The target is a surface-adhesin protein E-like domain-containing protein from Burkholderia.

Target sequence: MAVAASPDVQILVDAGSVTKGSRGVIYVWTKTRYASPQTATGIEYAADMTRFALDCAGARYGITGGQFLNAQGKVLRQFDEPAAELEPIPVVSNIDAVARTVCTVDSGTWRGK

Starting nanobody, numbered sequentially along the chain: QVQLVESGGGSVQAGGSLRLSCAASGSFSSLKTLAWFRQAPGKGREGVAVILLNLNGDDAVKGRFTISQDNAKNTLYLQMNSLKPEDTAMYYCAARKQPSLLGPRGEQALFRYWGQGTQVTVSS

Co-folded model of the target and the binder:
Amino acid sequence: MAVAASPDVQILVDAGSVTKGSRGVIYVWTKTRYASPQTATGIEYAADMTRFALDCAGARYGITGGQFLNAQGKVLRQFDEPAAELEPIPVVSNIDAVARTVCTVDSGTWRGK
Amino acid sequence: QVQLVESGGGSVQAGGSLRLSCAASGSFSSLKTLAWFRQAPGKGREGVAVILLNLNGDDAVKGRFTISQDNAKNTLYLQMNSLKPEDTAMYYCAARKQPSLLGPRGEQALFRYWGQGTQVTVSS
Repeated sequence: MAVAASPDVQILVDAGSVTKGSRGVIYVWTKTRYASPQTATGIEYAADMTRFALDCAGARYGITGGQFLNAQGKVLRQFDEPAAELEPIPVVSNIDAVARTVCTVDSGTWRGK
Repeated sequence: QVQLVESGGGSVQAGGSLRLSCAASGSFSSLKTLAWFRQAPGKGREGVAVILLNLNGDDAVKGRFTISQDNAKNTLYLQMNSLKPEDTAMYYCAARKQPSLLGPRGEQALFRYWGQGTQVTVSS
């Protein structure tokens, strides 16, 4: 399910991956594909898989895990952060677009509304 | 709770080198992504280099620039070599507590902590 697309990036939400945790936190996987290779920490990657923890009412997020992939879909690096600290979601951001999609479908509440 | 302060900017002739420093007050270890951005006059801010600390990554090299960190000193560095006049800009240190970039490298909106910037001027 596409939630953001531009010449530089396409972000897909896996709606089937949505789960509910404690205290109203929602977990969801996304996949991001980049038009140009991204370079960080000694790797060159073309996509990532990112697991978000979303507090829809409080408009906060954390990243609890992910994978960085090359253009052929090979996992180059991965991480797990189950105790990720939640932070405010910046308005007008890619994470804001993900949260608006997920929170309006599954939580019934977005930013306390 | 985190403050970032850049230093090491200045004027240098083309072909020269500078090392920028970004000192962090507060818990440096809670930051999972560190980056340098730059902004030339009349242009948008752009990402220069990024470290993804949650991956236990080493220094990141991007062409003429190397981003690195020293956790004992709570300091992020940008080593800039073979400088060109087009590298003239205000350079900003930035950080966030999340380990990944969701958008194009250096999406500014996801960085919560920013320094005041340090000016780099490269003369021909």

All structures and binding outcomes here are computed predictions, not measurements.

## Pro99Glu

The binder's Pro99, in CDR3, rests against the target's Ile63 and Phe79. How does Pro99Glu change predicted affinity?

It falls. Glutamate keeps Phe79 but loses Ile63, and a new hydrogen bond from the binder's Asn54 to the target's Glu81 doesn't compensate. A flexible, charged side chain probably suits this greasy patch less than proline's compact ring.

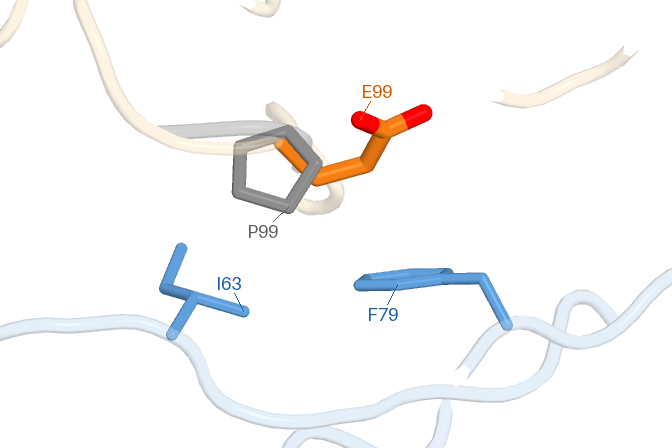
Pro99Glu beside Ile63 and Phe79, with the old side chain gray, the new one orange and target residues blue. In every panel, a dashed line is a polar contact in that particular model; the text goes by what most predictions agree on, which may be fewer bonds.

## Asp58Arg/Ser100Gln/Pro104Tyr

In CDR2, Asp58 grazes the target's Thr41. In CDR3, Ser100 lies against the target's Ile63 and Phe79, while Pro104 brushes a patch including Tyr34 and Gln38. What would you expect from swapping all three?

Expect roughly unchanged binding. None of the new side chains makes a firm contact. The binder's Val50 and Ala60 engage the target's Thr41 while Arg112 leaves the target's Pro88, so gains and losses may cancel.

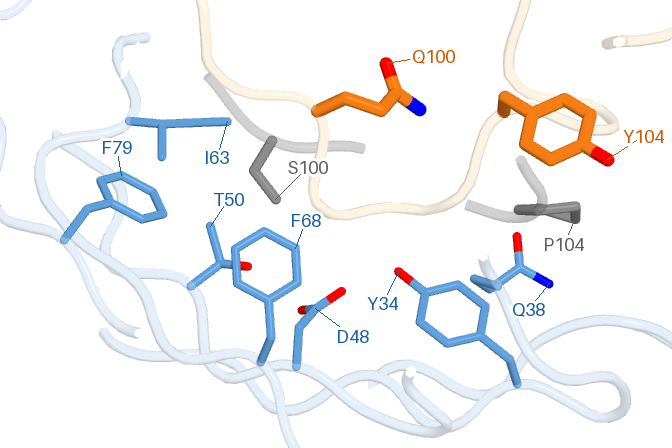
Ser100Gln and Pro104Tyr among target residues including Tyr34, Gln38, Ile63 and Phe79.

## Asp58Met/Glu107Leu/Arg112Gln

Asp58 has only its light touch on the target's Thr41. In CDR3, Glu107 skims the target's Ser93 and Asn94, and Arg112 leans on Pro88. Does this variant lose affinity?

Yes, the predicted loss is large, and no reliable bound structure emerges. Three charges disappear together, but without a pose the blame can't be assigned.

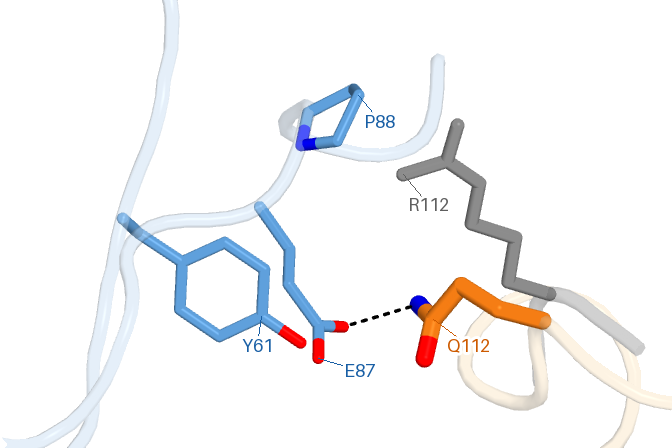
Arg112Gln with the target's Tyr61, Glu87 and Pro88.

## Gly103Asn

The backbone of Gly103, in CDR3, hydrogen-bonds to the target's Tyr34. Does Gly103Asn damage binding?

It doesn't; predicted binding is stable. Asparagine lies against Tyr34 in place of the hydrogen bond, apparently an even trade. The starting sequence remains the working design.

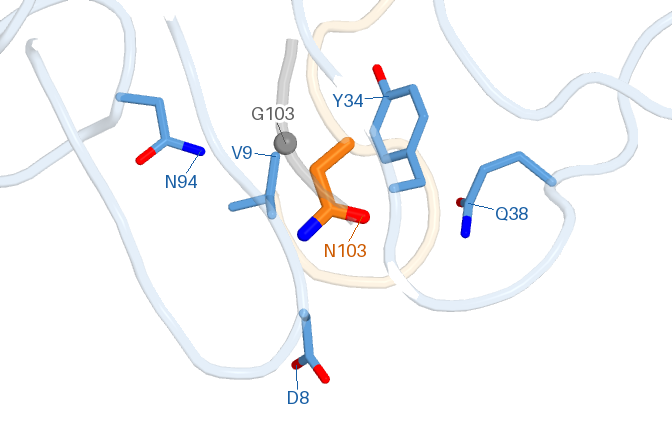
Gly103Asn near the target's Val9, Tyr34 and Gln38.

## Gly57Tyr/Leu110Phe

Gly57, in CDR2, just reaches the target's Thr41, while Leu110, in CDR3, nestles against Pro90 and Ile95. Is this variant tighter, looser or the same?

Looser, in the prediction. Tyr57 finds no lasting partner, Phe110 keeps only the target's Ile95, and the binder's Leu52 leaves the target's Ala40. The rigid ring may fit worse than leucine, though either swap could be responsible.

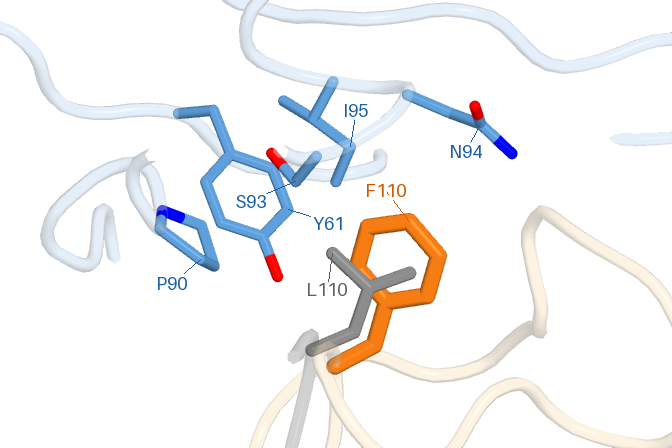
Leu110Phe with the target's Tyr61, Pro90 and Ile95.

## Asn54Gly

Asn54, in CDR2, makes only glancing contact with the target's Phe79. What happens to predicted affinity with Asn54Gly?

It holds steady. Glycine has no consistent contact, which suggests the asparagine was contributing little.

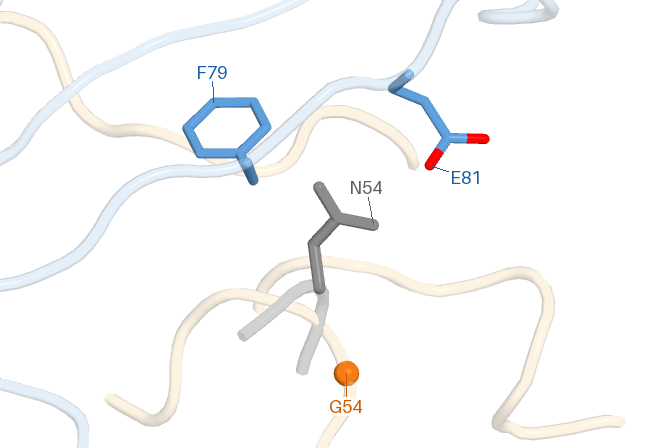
Asn54Gly near the target's Phe79 and Glu81.

## Arg96Gln

Arg96, at the start of CDR3, hydrogen-bonds to the target's Tyr61. What should we expect from Arg96Gln?

Probably stronger binding, and this becomes the working design. Glutamine only brushes Tyr61, but the binder's Leu101 now reaches the target's Asp48. Val50 and Ala60 also engage the target's Thr41, though they did so in variants that gained nothing. A shorter, neutral side chain may let the loop settle better; the contacts alone don't explain the gain.

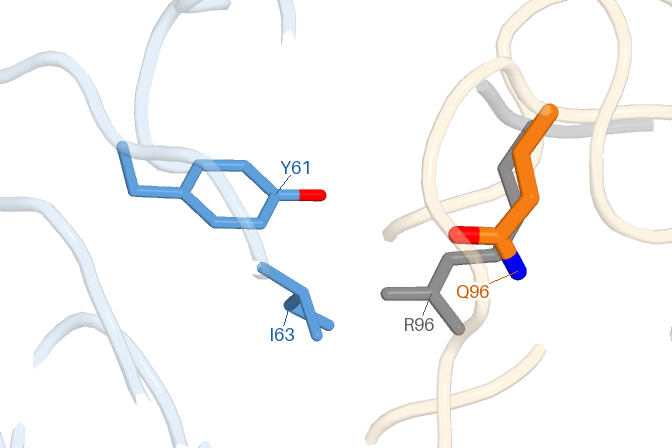
Arg96Gln beside the target's Tyr61 and Ile63.

## Leu55Asn

In the working design, Leu55 of CDR2 sits against the target's Thr41, Phe68 and Phe79. Does Leu55Asn cost affinity?

Yes, affinity is predicted to drop. Asparagine holds none of these contacts, and the binder's Val50 and Leu101 lose some of theirs. A polar amide is probably a poor substitute for leucine beside two aromatic rings.

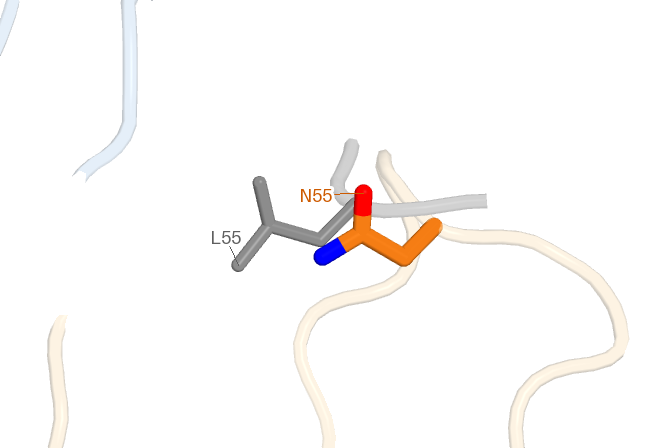
Leu55Asn, with the old binder laid onto the new pose and no target residue close enough to draw.

## Lys32Ser/Gln98Arg/Leu110Tyr

Lys32, in CDR1, grazes the target's Glu81. Gln98, in CDR3, lies along the target's Tyr61, Gly62 and Ile63, hydrogen-bonding to Glu87 and the backbones of Ile63 and Glu85. Leu110 contacts the target's Tyr61, Pro90 and Ile95. Do these swaps harm binding?

They do; predicted binding suffers badly, with no trustworthy pose. Arginine may be unable to reproduce glutamine's hydrogen bonds, but this variant can't separate that from the other swaps.

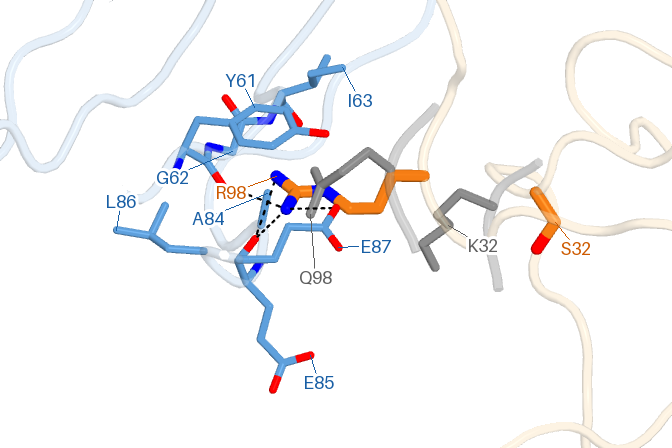
Gln98Arg and Lys32Ser with target residues including Tyr61, Ile63, Glu85 and Glu87.

## Leu110Arg

Leu110 spans the target's Tyr61, Pro90 and Ile95. What is the verdict on Leu110Arg: tighter, looser or the same?

The model says looser. Arginine retains only Ile95, and the binder's neighbouring Ala109 comes off the target's Pro90. This largely nonpolar surface seems to prefer leucine's shape to a long, charged chain.

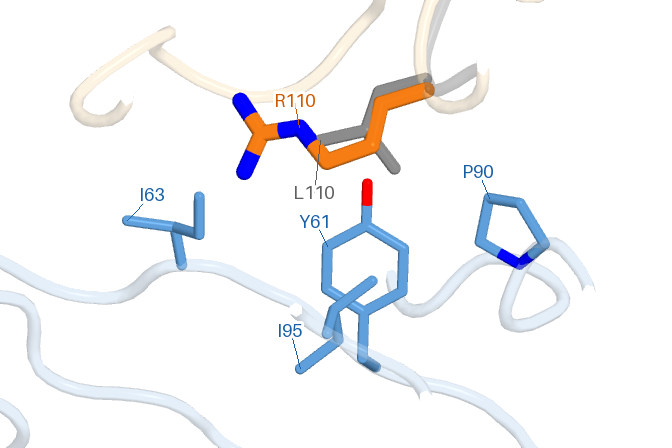
Leu110Arg with the target's Tyr61, Ile63, Pro90 and Ile95.

## Gln98Met/Ser100Ala/Leu102Ile

Within CDR3, Gln98 holds its hydrogen bonds to the target's Ile63, Glu85 and Glu87, Ser100 now only skims Ile63, and Leu102 touches Ile95. How does predicted affinity respond to this trio?

It falls. Met98 covers the same surface as glutamine without the hydrogen bonds, Ala100 has no stable contact, and Ile102 only brushes the target's Tyr34. The binder's Lys97 also loses its salt bridge to the target's Glu85. The missing polar bonds are a plausible cause, though no swap is isolated.

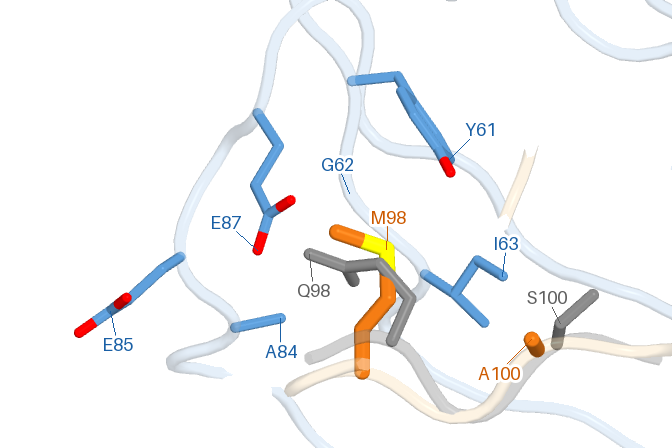
Gln98Met and Ser100Ala near the target's Tyr61, Ile63, Glu85 and Glu87.

## Leu101Ile/Leu102Trp

In CDR3, Leu101 lies against the target's Asp48, Gly66, Phe68 and Phe79, with its backbone hydrogen-bonded to Tyr34. Leu102 touches just the target's Ile95. What would you expect from this pair?

Expect stronger binding; both swaps enter the working design. Ile101 keeps leucine's packing, adds the target's Tyr45 and Gln67, and moves its backbone bond to Tyr45. Trp102 reaches the target's Ile11, Thr30, Phe52, Asn94 and Ile95. It also hydrogen-bonds to Thr32 and, through its backbone, to Tyr34 and Gln38.

Tryptophan's broad ring and NH donor plausibly suit a mostly hydrophobic pocket that leucine underfills, although the two swaps share the credit.

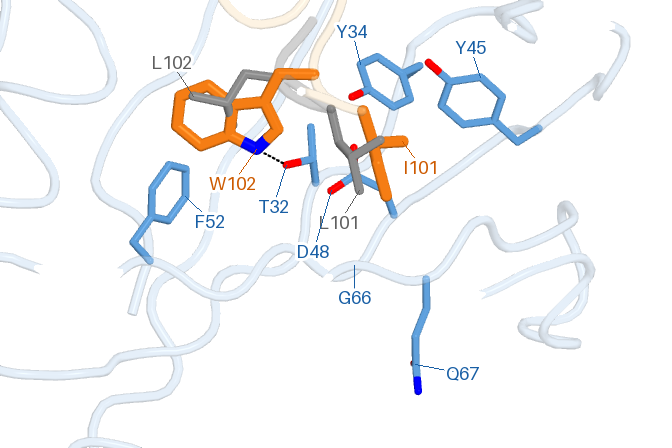
Leu101Ile and Leu102Trp among target residues including Thr32, Tyr34, Tyr45 and Phe52.

## Asn54Gly/Asn56Lys

In CDR2, Asn54 skims the target's Phe79 and Glu81, and Asn56 has no regular partner. Is affinity lost here?

Yes, according to the prediction. Gly54 makes no lasting contact, and the backbone of Lys56 takes over a hydrogen bond to the target's Arg77 from Leu55. Asn54Gly was neutral earlier, so suspicion falls on placing lysine near a positive arginine, but the working design has changed since then.

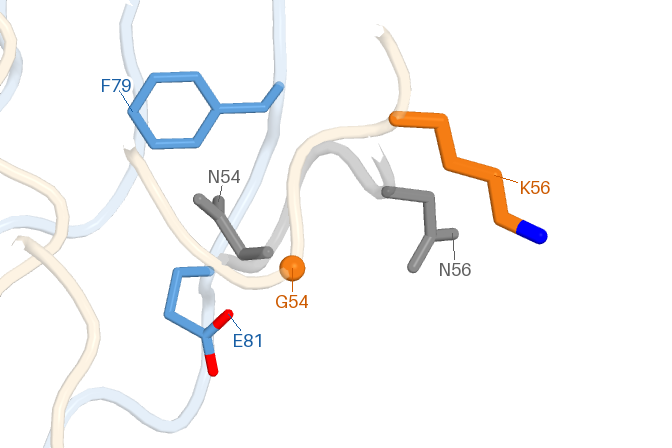
Asn56Lys and Asn54Gly with the target's Phe79 and Glu81.

## Leu52Val/Gly103Asn/Arg105Leu

The backbone of Leu52, in CDR2, hydrogen-bonds to the target's Thr41. In CDR3, Gly103 now grazes the target's Gln38, while Arg105 contacts Asp8 and Gln38 and hydrogen-bonds to Ser36. Does this combination damage binding?

It doesn't; predicted binding improves, and all three swaps are carried forward. Val52 keeps the Thr41 bond, and Asn103 both rests on the target's Tyr34 and bonds to it through its backbone. Leu105 gives up arginine's contacts. Elsewhere, Lys97 regains its salt bridge to the target's Glu85, and Glu107 hydrogen-bonds to the target's Asn94.

The loop may be seated better overall. Gly103Asn alone was neutral earlier, and no single swap can claim the gain.

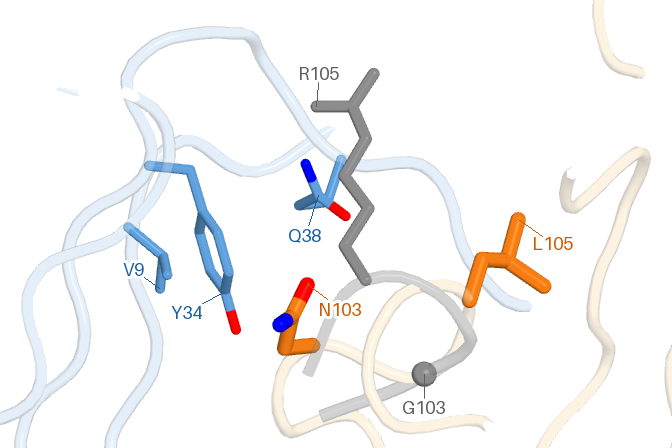
Arg105Leu and Gly103Asn near the target's Val9, Tyr34 and Gln38, with the old binder laid onto the new pose.

## Gln96Val/Gln98Leu

Gln96 lightly touches the target's Tyr61, while Gln98 still hydrogen-bonds to Ile63, Glu85 and Glu87. Tighter, looser or the same with both made hydrophobic?

Much looser, as modelled. Val96 and Leu98 both meet the target's Glu87, and Leu98 stays against Tyr61 and Gly62, but the hydrogen bonds vanish, along with Lys97's salt bridge. As with methionine at 98, covering this polar site without bonding to it probably costs affinity, though Val96 may contribute.

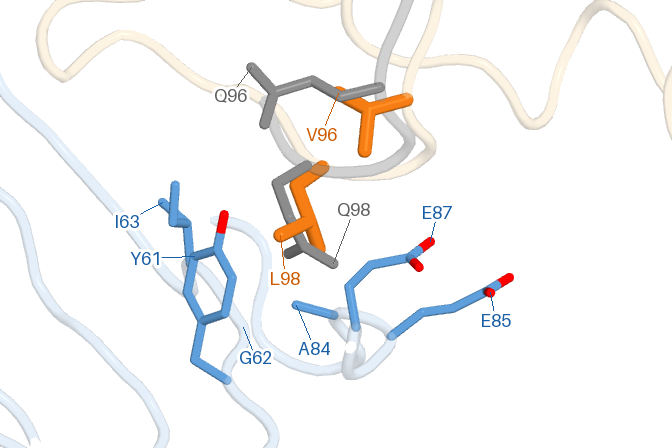
Gln98Leu and Gln96Val with the target's Tyr61, Ile63, Glu85 and Glu87.

## Leu110Tyr

Leu110 now sits against the target's Tyr61 and Pro90. What does Leu110Tyr alone do to predicted affinity?

It falls sharply. Tyrosine leaves Tyr61, yet contacts Pro90, Ser93 and Ile95 and hydrogen-bonds to the backbones of Asn94 and Ile95. Those contacts don't explain the drop. Since every variant with a bigger residue here fared worse, bulk may be the problem.

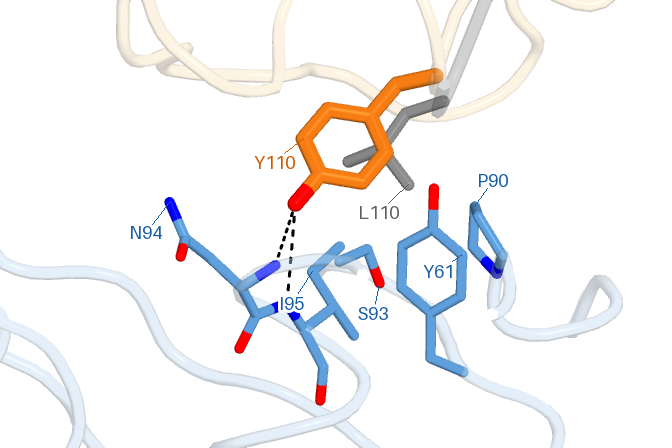
Leu110Tyr with the target's Tyr61, Pro90, Ser93, Asn94 and Ile95.

## What this target wants

The best design carries Leu52Val/Arg96Gln/Leu101Ile/Leu102Trp/Gly103Asn/Arg105Leu. It has a confidently modelled interface and is predicted to bind far better than the start.

Final sequence: QVQLVESGGGSVQAGGSLRLSCAASGSFSSLKTLAWFRQAPGKGREGVAVIVLNLNGDDAVKGRFTISQDNAKNTLYLQMNSLKPEDTAMYYCAAQKQPSIWNPLGEQALFRYWGQGTQVTVSS

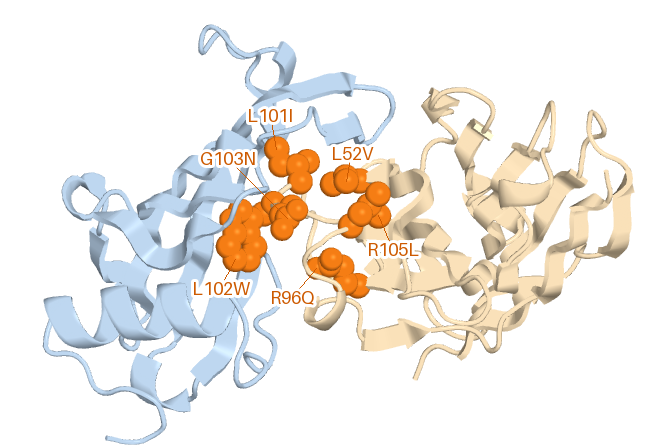
The final complex, with the target pale blue, the binder pale orange and side chains that differ from the start as orange spheres.

The predictions favor an interface carried by CDR3, with a hydrophobic centre. Ile101 lies against the target's Tyr45, Phe68 and Phe79, and Trp102 fills the space by Ile11, Phe52 and Ile95 while bonding to Thr32. Compact nonpolar residues suit the flanks: Pro99 by the target's Phe79, and Leu110 by Tyr61 and Pro90.

At the acidic edge, they favor Gln98 for its hydrogen bonds to the target's Ile63, Glu85 and Glu87, with Lys97 and Arg112 supplying salt bridges. Glutamine is preferred to arginine at binder position 96. CDR2 adds backbone bonds to the target's Thr41 and does better with leucine than asparagine at 55.

The predictions argue against glutamate at 99, larger or charged side chains at 110 and, less conclusively, replacing Gln98. Extra contacts alone don't guarantee better predicted binding.